Biochemist: The target is the UPF0235 protein GF368_00530: MSEIKPLQNGIMVTIKVKPNSPKFKIEREKNRIIVNCQSPPEDNQANKEIIKELENLTRRKVKIVRGLTSKKKSIIIHNITEKEFEELIS

The starting binder is an antibody Fv, numbered sequentially along each chain: VH: QVQLVQSGAEVKKPGASVKVSCKASGYTDTDYFMNWVRQAPGQGLEWMGDILPADGETQYDKKFQGRVTMTRDTSISTAYMELSRLRSDDTAVYYCARRPPADVGYASLDVWGQGTTVTVSS VL: DIQMTQSPSFLSASVGDRVTITCRASQGRSYYFAWYQQKPEKAPKRLIYAASSLASGVPSRFSGSGSGTEFTLTISSLQPEDFATYYCQQYGDDPFTFGQGTKLEIK

Modelled complex:
Amino acid sequence: MSEIKPLQNGIMVTIKVKPNSPKFKIEREKNRIIVNCQSPPEDNQANKEIIKELENLTRRKVKIVRGLTSKKKSIIIHNITEKEFEELIS
Amino acid sequence: QVQLVQSGAEVKKPGASVKVSCKASGYTDTDYFMNWVRQAPGQGLEWMGDILPADGETQYDKKFQGRVTMTRDTSISTAYMELSRLRSDDTAVYYCARRPPADVGYASLDVWGQGTTVTVSS
Amino acid sequence: DIQMTQSPSFLSASVGDRVTITCRASQGRSYYFAWYQQKPEKAPKRLIYAASSLASGVPSRFSGSGSGTEFTLTISSLQPEDFATYYCQQYGDDPFTFGQGTKLEIK
């Protein structure tokens, strides 16, 4: 899956963010990972929600490394494999 | 203590290339971007681009696209910036500067190298 | 690209003065603004990040404020070591951009 890349100690995940959704939800659309956030489009609020919810899901440290103000974001999830993450979002 | 130590001053002729190194110490994480910022004499700061050591991916300002190459060697905690086809207006101090992983508070340039003076003259 | 315009470009002030430097972004709704201090022949030093957060080791006389497109750096009581050039920066959108600088000199 091109949206998930292995790293030295974790994974890099490329996501597309949809704000103002009724529930937080991770979806797959072909080769894209869609993260629906309940927060409004304010970058700060959506970013906090993404980190919190992904840390809850994976029990790993999550950091946004690209796309602070963009709908397209890159995140690092530490100490997890691509296979483990795919299982959590399937 | 987190430090960024850069290679020494360079004098180059137009048309040459320069490669500046930036050695990091006091941290080992590869999810801190290394940024390159230059400052021409008497001028302000100009962002050139960055590299993420974790994946080696780069972003360059359009102004430098095609002339700049940023690389890293994670085994010795060192980033490199190479600028080719030098012109006299590339004379500047070149800084490396570290950017923490993005969350709301950490995406600015928190630690800077001492600067490397590059002089391009005929 | 987001253009950052600082005002004033030059400021003359006395020790003990309250000074304010303003930075305006050409567009955006970002909170990702920083302020840097640079003394001659030295690297910049971060003062403020995320518009209003004080960087570690920076004296509390420095403060940042603002939102949207207008941001300010305030020095509440100017000290002799504060005479320097100050740069704002946006780091929310690529490419990152700096203001042109404000030189603060002793009156």

Where do they meet?

Structural biologist: The heavy chain lies across target strands carrying K5, L7, K63 through R66, and H78. The light chain reaches the target's helical N44 and N47 and loop residues L68 and T69. All structures and binding changes here are computational predictions rather than experimental observations.

Biochemist: What happens with heavy-chain A54W and A102L plus light-chain D93H?

Structural biologist: Heavy-chain A54 rests against target L7, while A102 pairs backbones with target I64 and touches L68. Light-chain D93 hydrogen-bonds to target T69. The design is predicted to diminish binding, so the starting antibody remains our template. No reliable binding arrangement emerges, leaving the responsible replacement unknown.

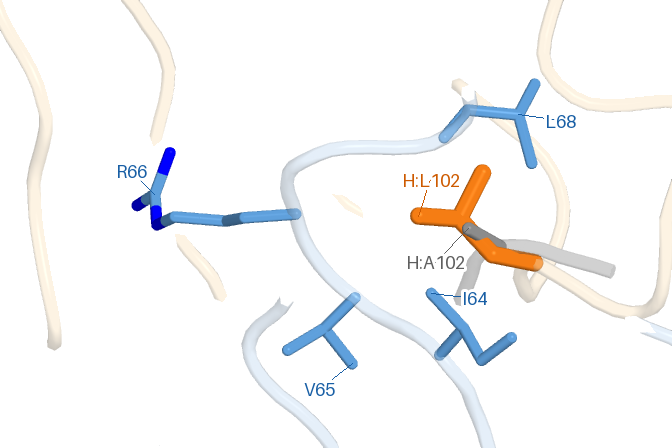
Heavy-chain A102L near target I64, V65, R66 and L68, with the old side chain gray, the new one orange and target residues blue. Only one of the repeated predictions is pictured each time, with dashes for its possible hydrogen bonds; the description keeps to bonds found in a majority of the models.

Biochemist: And heavy-chain D55N with P101L?

Structural biologist: D55 forms a salt bridge with target K5, and P101 touches target K63. This pair is predicted to boost binding and becomes the template. N55 now meets target L7, and L101 reaches target V65 and I76. Leucine plausibly suits those hydrophobic strand residues, but neighboring contacts also rearrange, and neither replacement can take sole credit.

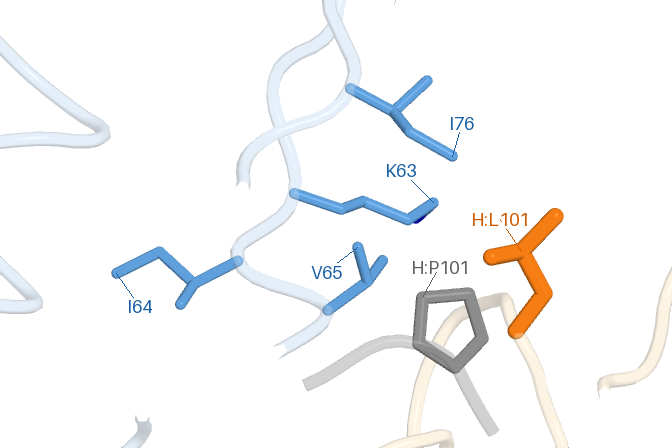
Heavy-chain P101L with target K63, I64, V65 and I76.

Biochemist: What about heavy-chain Y106W?

Structural biologist: Y106 lies against target L68. Predicted binding is essentially unchanged, and the template stays. Tryptophan finds no lasting target contact, while heavy-chain E57 gains a salt bridge to target R66. The tyrosine contact may be dispensable, or its loss may be offset.

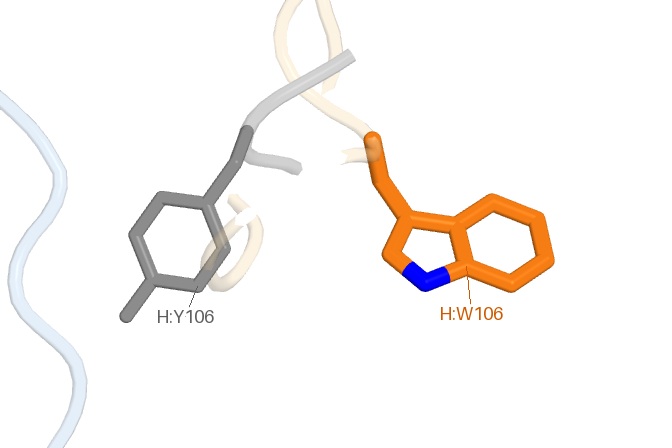
Heavy-chain Y106W, with the old binder overlaid on the new pose and no target residue close enough to draw.

Biochemist: How does light-chain G92N fare?

Structural biologist: G92 uses its backbone to hydrogen-bond with target L68 and T69. The design is expected to bind about equally well, so glycine stays. N92 keeps only the L68 bond, while light-chain D93 bonds to the backbone of both target residues. That looks like a redistribution of hydrogen bonds without net benefit.

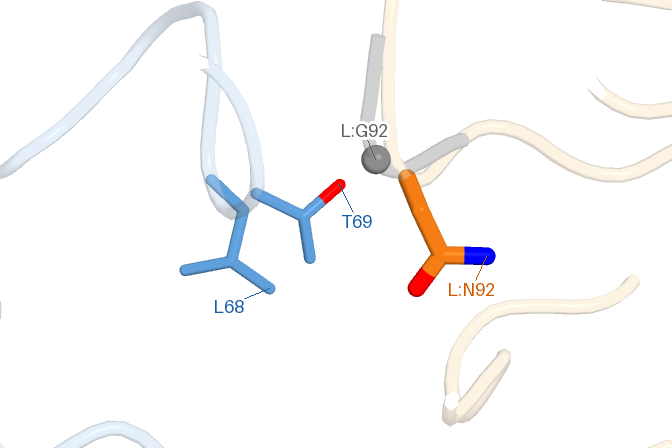
Light-chain G92N beside target L68 and T69.

Biochemist: Suppose heavy-chain R99G and L101I come with light-chain R29S?

Structural biologist: Heavy-chain R99 hydrogen-bonds to the target's V65 backbone, though near the similarly charged R66, and L101 covers target V65 and I76. Light-chain R29 hydrogen-bonds to target T69. The design is expected to be a weaker binder and is dropped. Neither G99 nor S29 holds a contact, and I101 only grazes the target. Lost hydrogen bonds and looser packing probably outweigh any relief of repulsion.

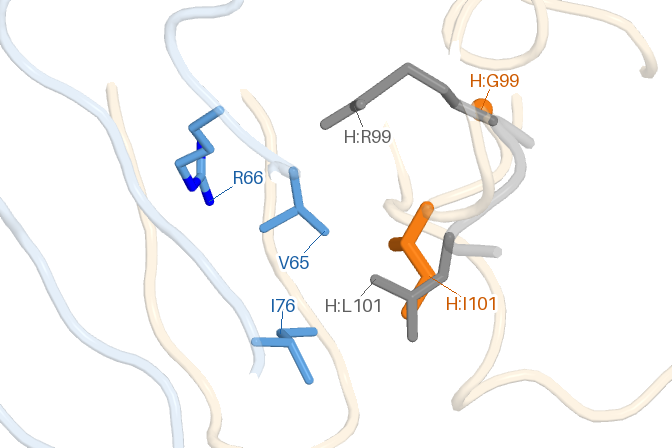
Heavy-chain L101I and R99G with target V65, R66 and I76.

Biochemist: What does heavy-chain A102Y do?

Structural biologist: In this template, A102 merely brushes target K63. The replacement is predicted to boost binding and is carried forward. Tyrosine settles against target K63, V65, I76 and H78, suggesting that its broad ring covers surface alanine cannot reach. Meanwhile, heavy-chain E57 switches its salt bridge from target K5 to R66.

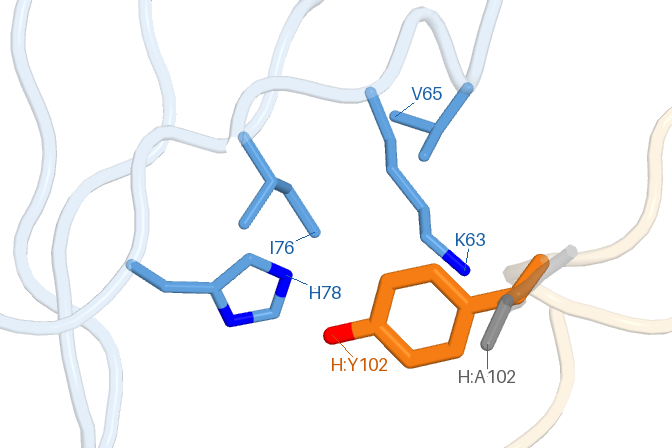
Heavy-chain A102Y with target K63, V65, I76 and H78.

Biochemist: How about heavy-chain F33L and V104G with light-chain P95V?

Structural biologist: Heavy-chain F33 contacts target M12, V65 and R66, and V104 contacts target L68. Light-chain P95 has no consistent target partner. This design is expected to be a much stronger binder and becomes the template.

The antibody shifts on the target. L33 keeps the V65 contact, G104 skims target K48 and I51, and V95 still has no partner. Heavy-chain L52 gains target V65, D31 bonds to target H78, and R99 no longer crowds target R66. Smaller heavy-chain side chains may permit a better fit, although the three contributions cannot be separated.

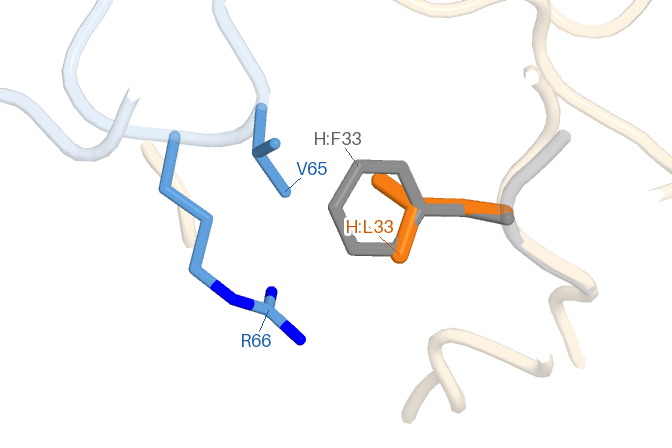
Heavy-chain F33L near target V65 and R66, with the old binder overlaid on the new pose.

Biochemist: And light-chain G92L?

Structural biologist: The G92 backbone hydrogen-bonds to target T69. Modelled binding stays about level, so the template is retained. Leucine leans on T69, but heavy-chain D31 loses its bond to target H78, and D103 its salt bridge to target K63. The gains and losses may cancel.

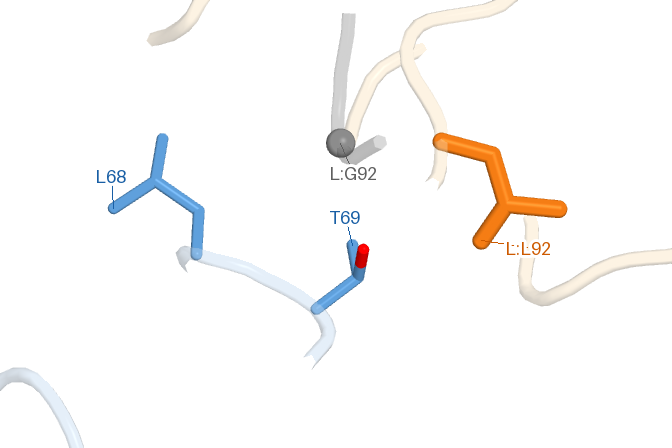
Light-chain G92L beside target L68 and T69.

Biochemist: What comes of heavy-chain D103Y with light-chain Y32V?

Structural biologist: D103 has that salt bridge to target K63, while Y32 hydrogen-bonds to target N47 and touches L68 and T69. Little change in binding is predicted, and neither replacement is kept. Y103 lies against target I51 and K63, whereas V32 scarcely reaches T69. Added heavy-chain packing could be compensating for lost light-chain contacts.

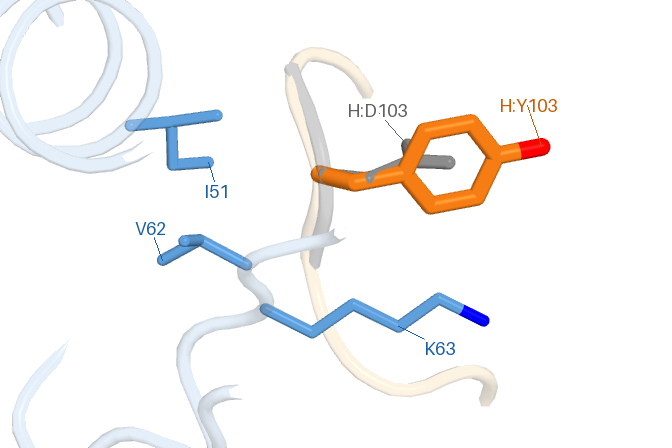
Heavy-chain D103Y with target I51, V62 and K63.

Biochemist: What about heavy-chain D50R and E57L?

Structural biologist: D50 makes a salt bridge with target R66, and E57 touches target M12. Together the replacements are predicted to diminish binding, so the template stands. L57 still touches M12, but R50 has no stable target contact, and heavy-chain Q59 loses R66 too. Reversing the charge opposite an arginine is the likelier cause, though it is not isolated here.

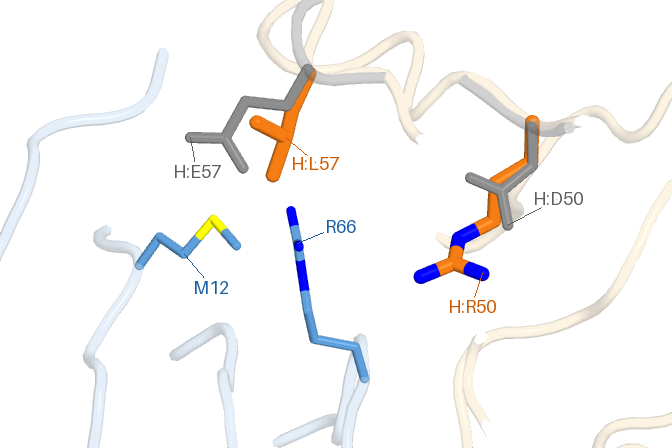
Heavy-chain E57L and D50R with target M12 and R66.

Biochemist: And light-chain D93S?

Structural biologist: D93 hydrogen-bonds to target T69. The design is expected to be a comparable binder and is not adopted. Serine makes only glancing contact with T69, which suggests that this hydrogen bond adds little, as often happens where water competes.

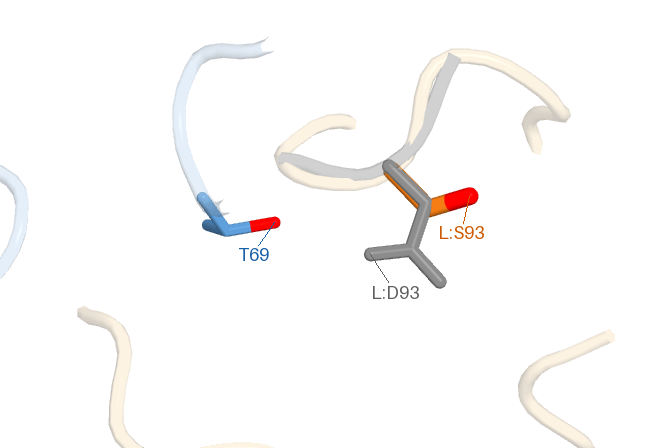
Light-chain D93S beside target T69.

Biochemist: How do heavy-chain E57I and Q59E fare?

Structural biologist: E57 rests on target M12, and Q59 on target R66. Predicted binding holds steady, leaving the template unchanged. I57 preserves the M12 contact, but E59 hardly meets R66 and forms no salt bridge. An opposite charge presumably needs suitable geometry to help.

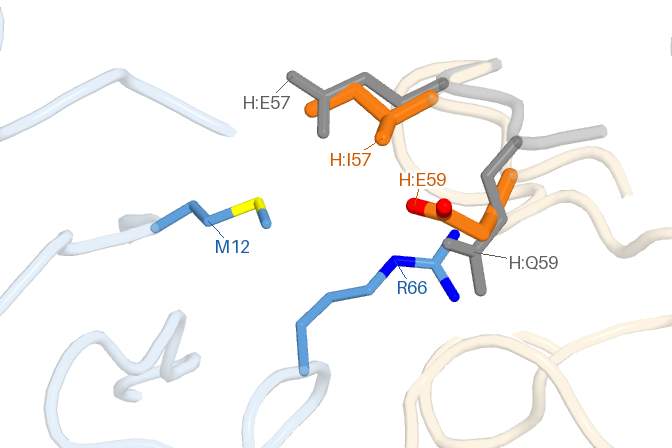
Heavy-chain E57I and Q59E with target M12 and R66.

Biochemist: What if heavy-chain N55D, Y102A and G104V restore those starting residues?

Structural biologist: N55 touches target L7, and G104 skims target K48 and I51. Y102, in the shifted arrangement, contacts target N47, I51, I64 and L68, hydrogen-bonds to N44 and pairs backbones with I64. A weaker binder is expected, and the design is set aside. V104 regains target L68, but D55 only brushes L7 and M12, and A102 only K63. Losing the ring probably matters, given the earlier result for A102Y alone.

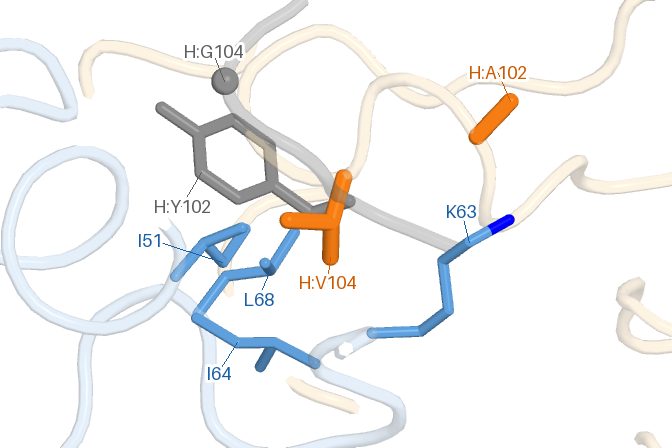
Heavy-chain Y102A and G104V near target I51, K63, I64 and L68, with the old binder overlaid on the new pose.

Biochemist: And heavy-chain N55T with light-chain Y91P?

Structural biologist: N55 sits against target L7, while Y91 just grazes target L68. Binding is predicted to remain similar, so neither is retained. T55 makes only faint contact with target L7 and M12, and P91 has no lasting partner. New contacts from heavy-chain L33 and E57 to target R66 may balance losses here and elsewhere.

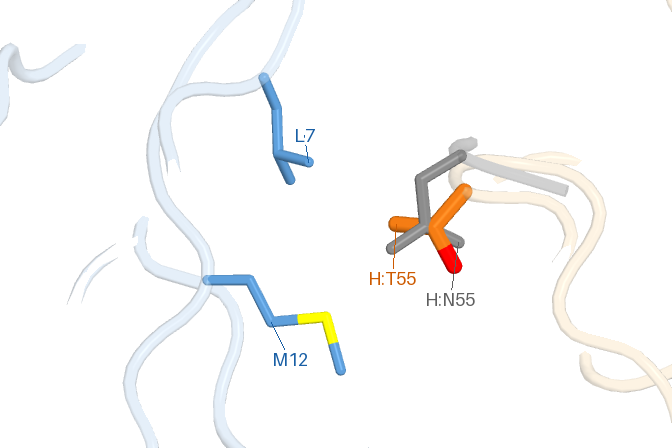
Heavy-chain N55T with target L7 and M12.

Biochemist: What does heavy-chain D103S do?

Structural biologist: D103 both lies against target K63 and pairs with its charge. No appreciable change in binding is predicted, and aspartate stays. Serine keeps the contact without the salt bridge. As with tyrosine at this position, the charge appears dispensable.

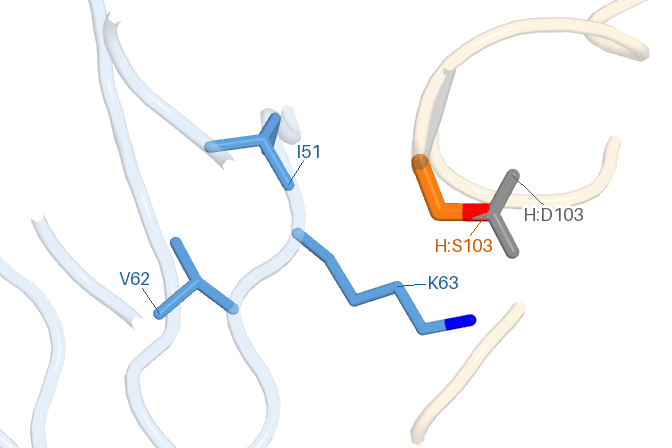
Heavy-chain D103S with target I51, V62 and K63.

Biochemist: How about heavy-chain Y106D?

Structural biologist: In this template, Y106 has no persistent target contact. The replacement is predicted to boost binding, and the design becomes the template. Aspartate has no persistent contact either, so direct contacts do not explain the gain.

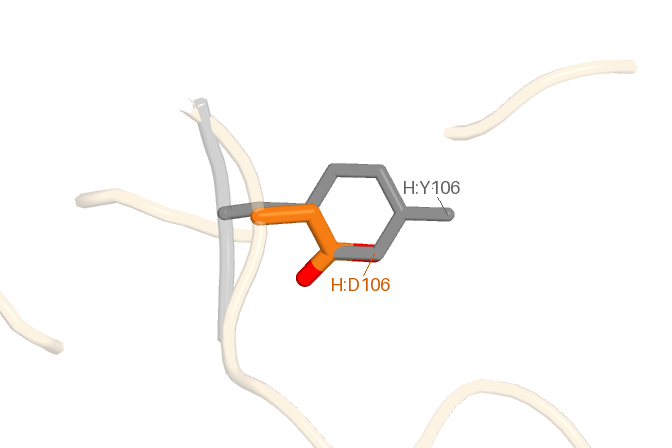
Heavy-chain Y106D, with no target residue close enough to draw.

Biochemist: Which design comes out best overall?

Structural biologist: That one, which is expected to be a much stronger binder than the starting antibody and has a confidently modelled interface. It carries heavy-chain F33L, D55N, P101L, A102Y, V104G and Y106D, plus light-chain P95V: VH: QVQLVQSGAEVKKPGASVKVSCKASGYTDTDYLMNWVRQAPGQGLEWMGDILPANGETQYDKKFQGRVTMTRDTSISTAYMELSRLRSDDTAVYYCARRPLYDGGDASLDVWGQGTTVTVSS VL: DIQMTQSPSFLSASVGDRVTITCRASQGRSYYFAWYQQKPEKAPKRLIYAASSLASGVPSRFSGSGSGTEFTLTISSLQPEDFATYYCQQYGDDVFTFGQGTKLEIK

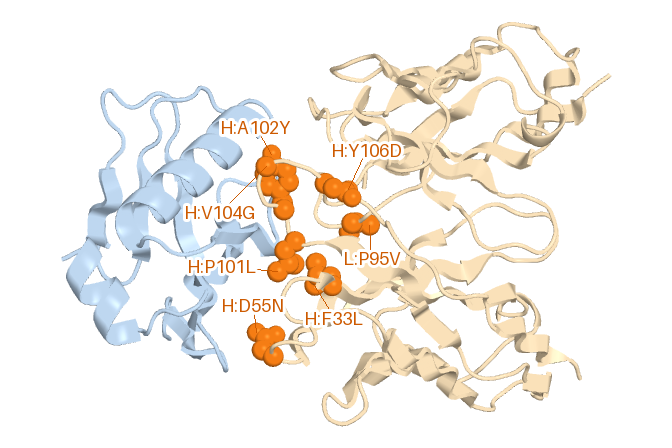
The whole final complex, with the target pale blue, the binder pale orange and side chains that differ from the start as orange spheres.

Biochemist: So what does this target want from a binder?

Structural biologist: The predictions favor hydrophobic coverage of target V65, supplied by heavy-chain L33, L52 and L101, and a broad ring at heavy-chain 102, where tyrosine spans target N47, I51, I64 and L68. Around these, they favor keeping acidic heavy-chain D50 opposite target R66, and R99 bonded to the target's V65 backbone. Aspartate is preferred at heavy-chain 106 for unclear reasons, while the smaller residues at 33 and 104 have support only in combination.

At the edges, heavy-chain D31 pairs with target K63 and H78, light-chain Y31 and Y32 cover target D43 and N44, and the light-chain G92 backbone holds target T69. Heavy-chain 103 and light-chain 92 and 93 tolerate some variation. The predictions argue against combinations that put a positive charge at heavy-chain 50, strip away R99 while loosening the packing at 101, or remove the ring at 102.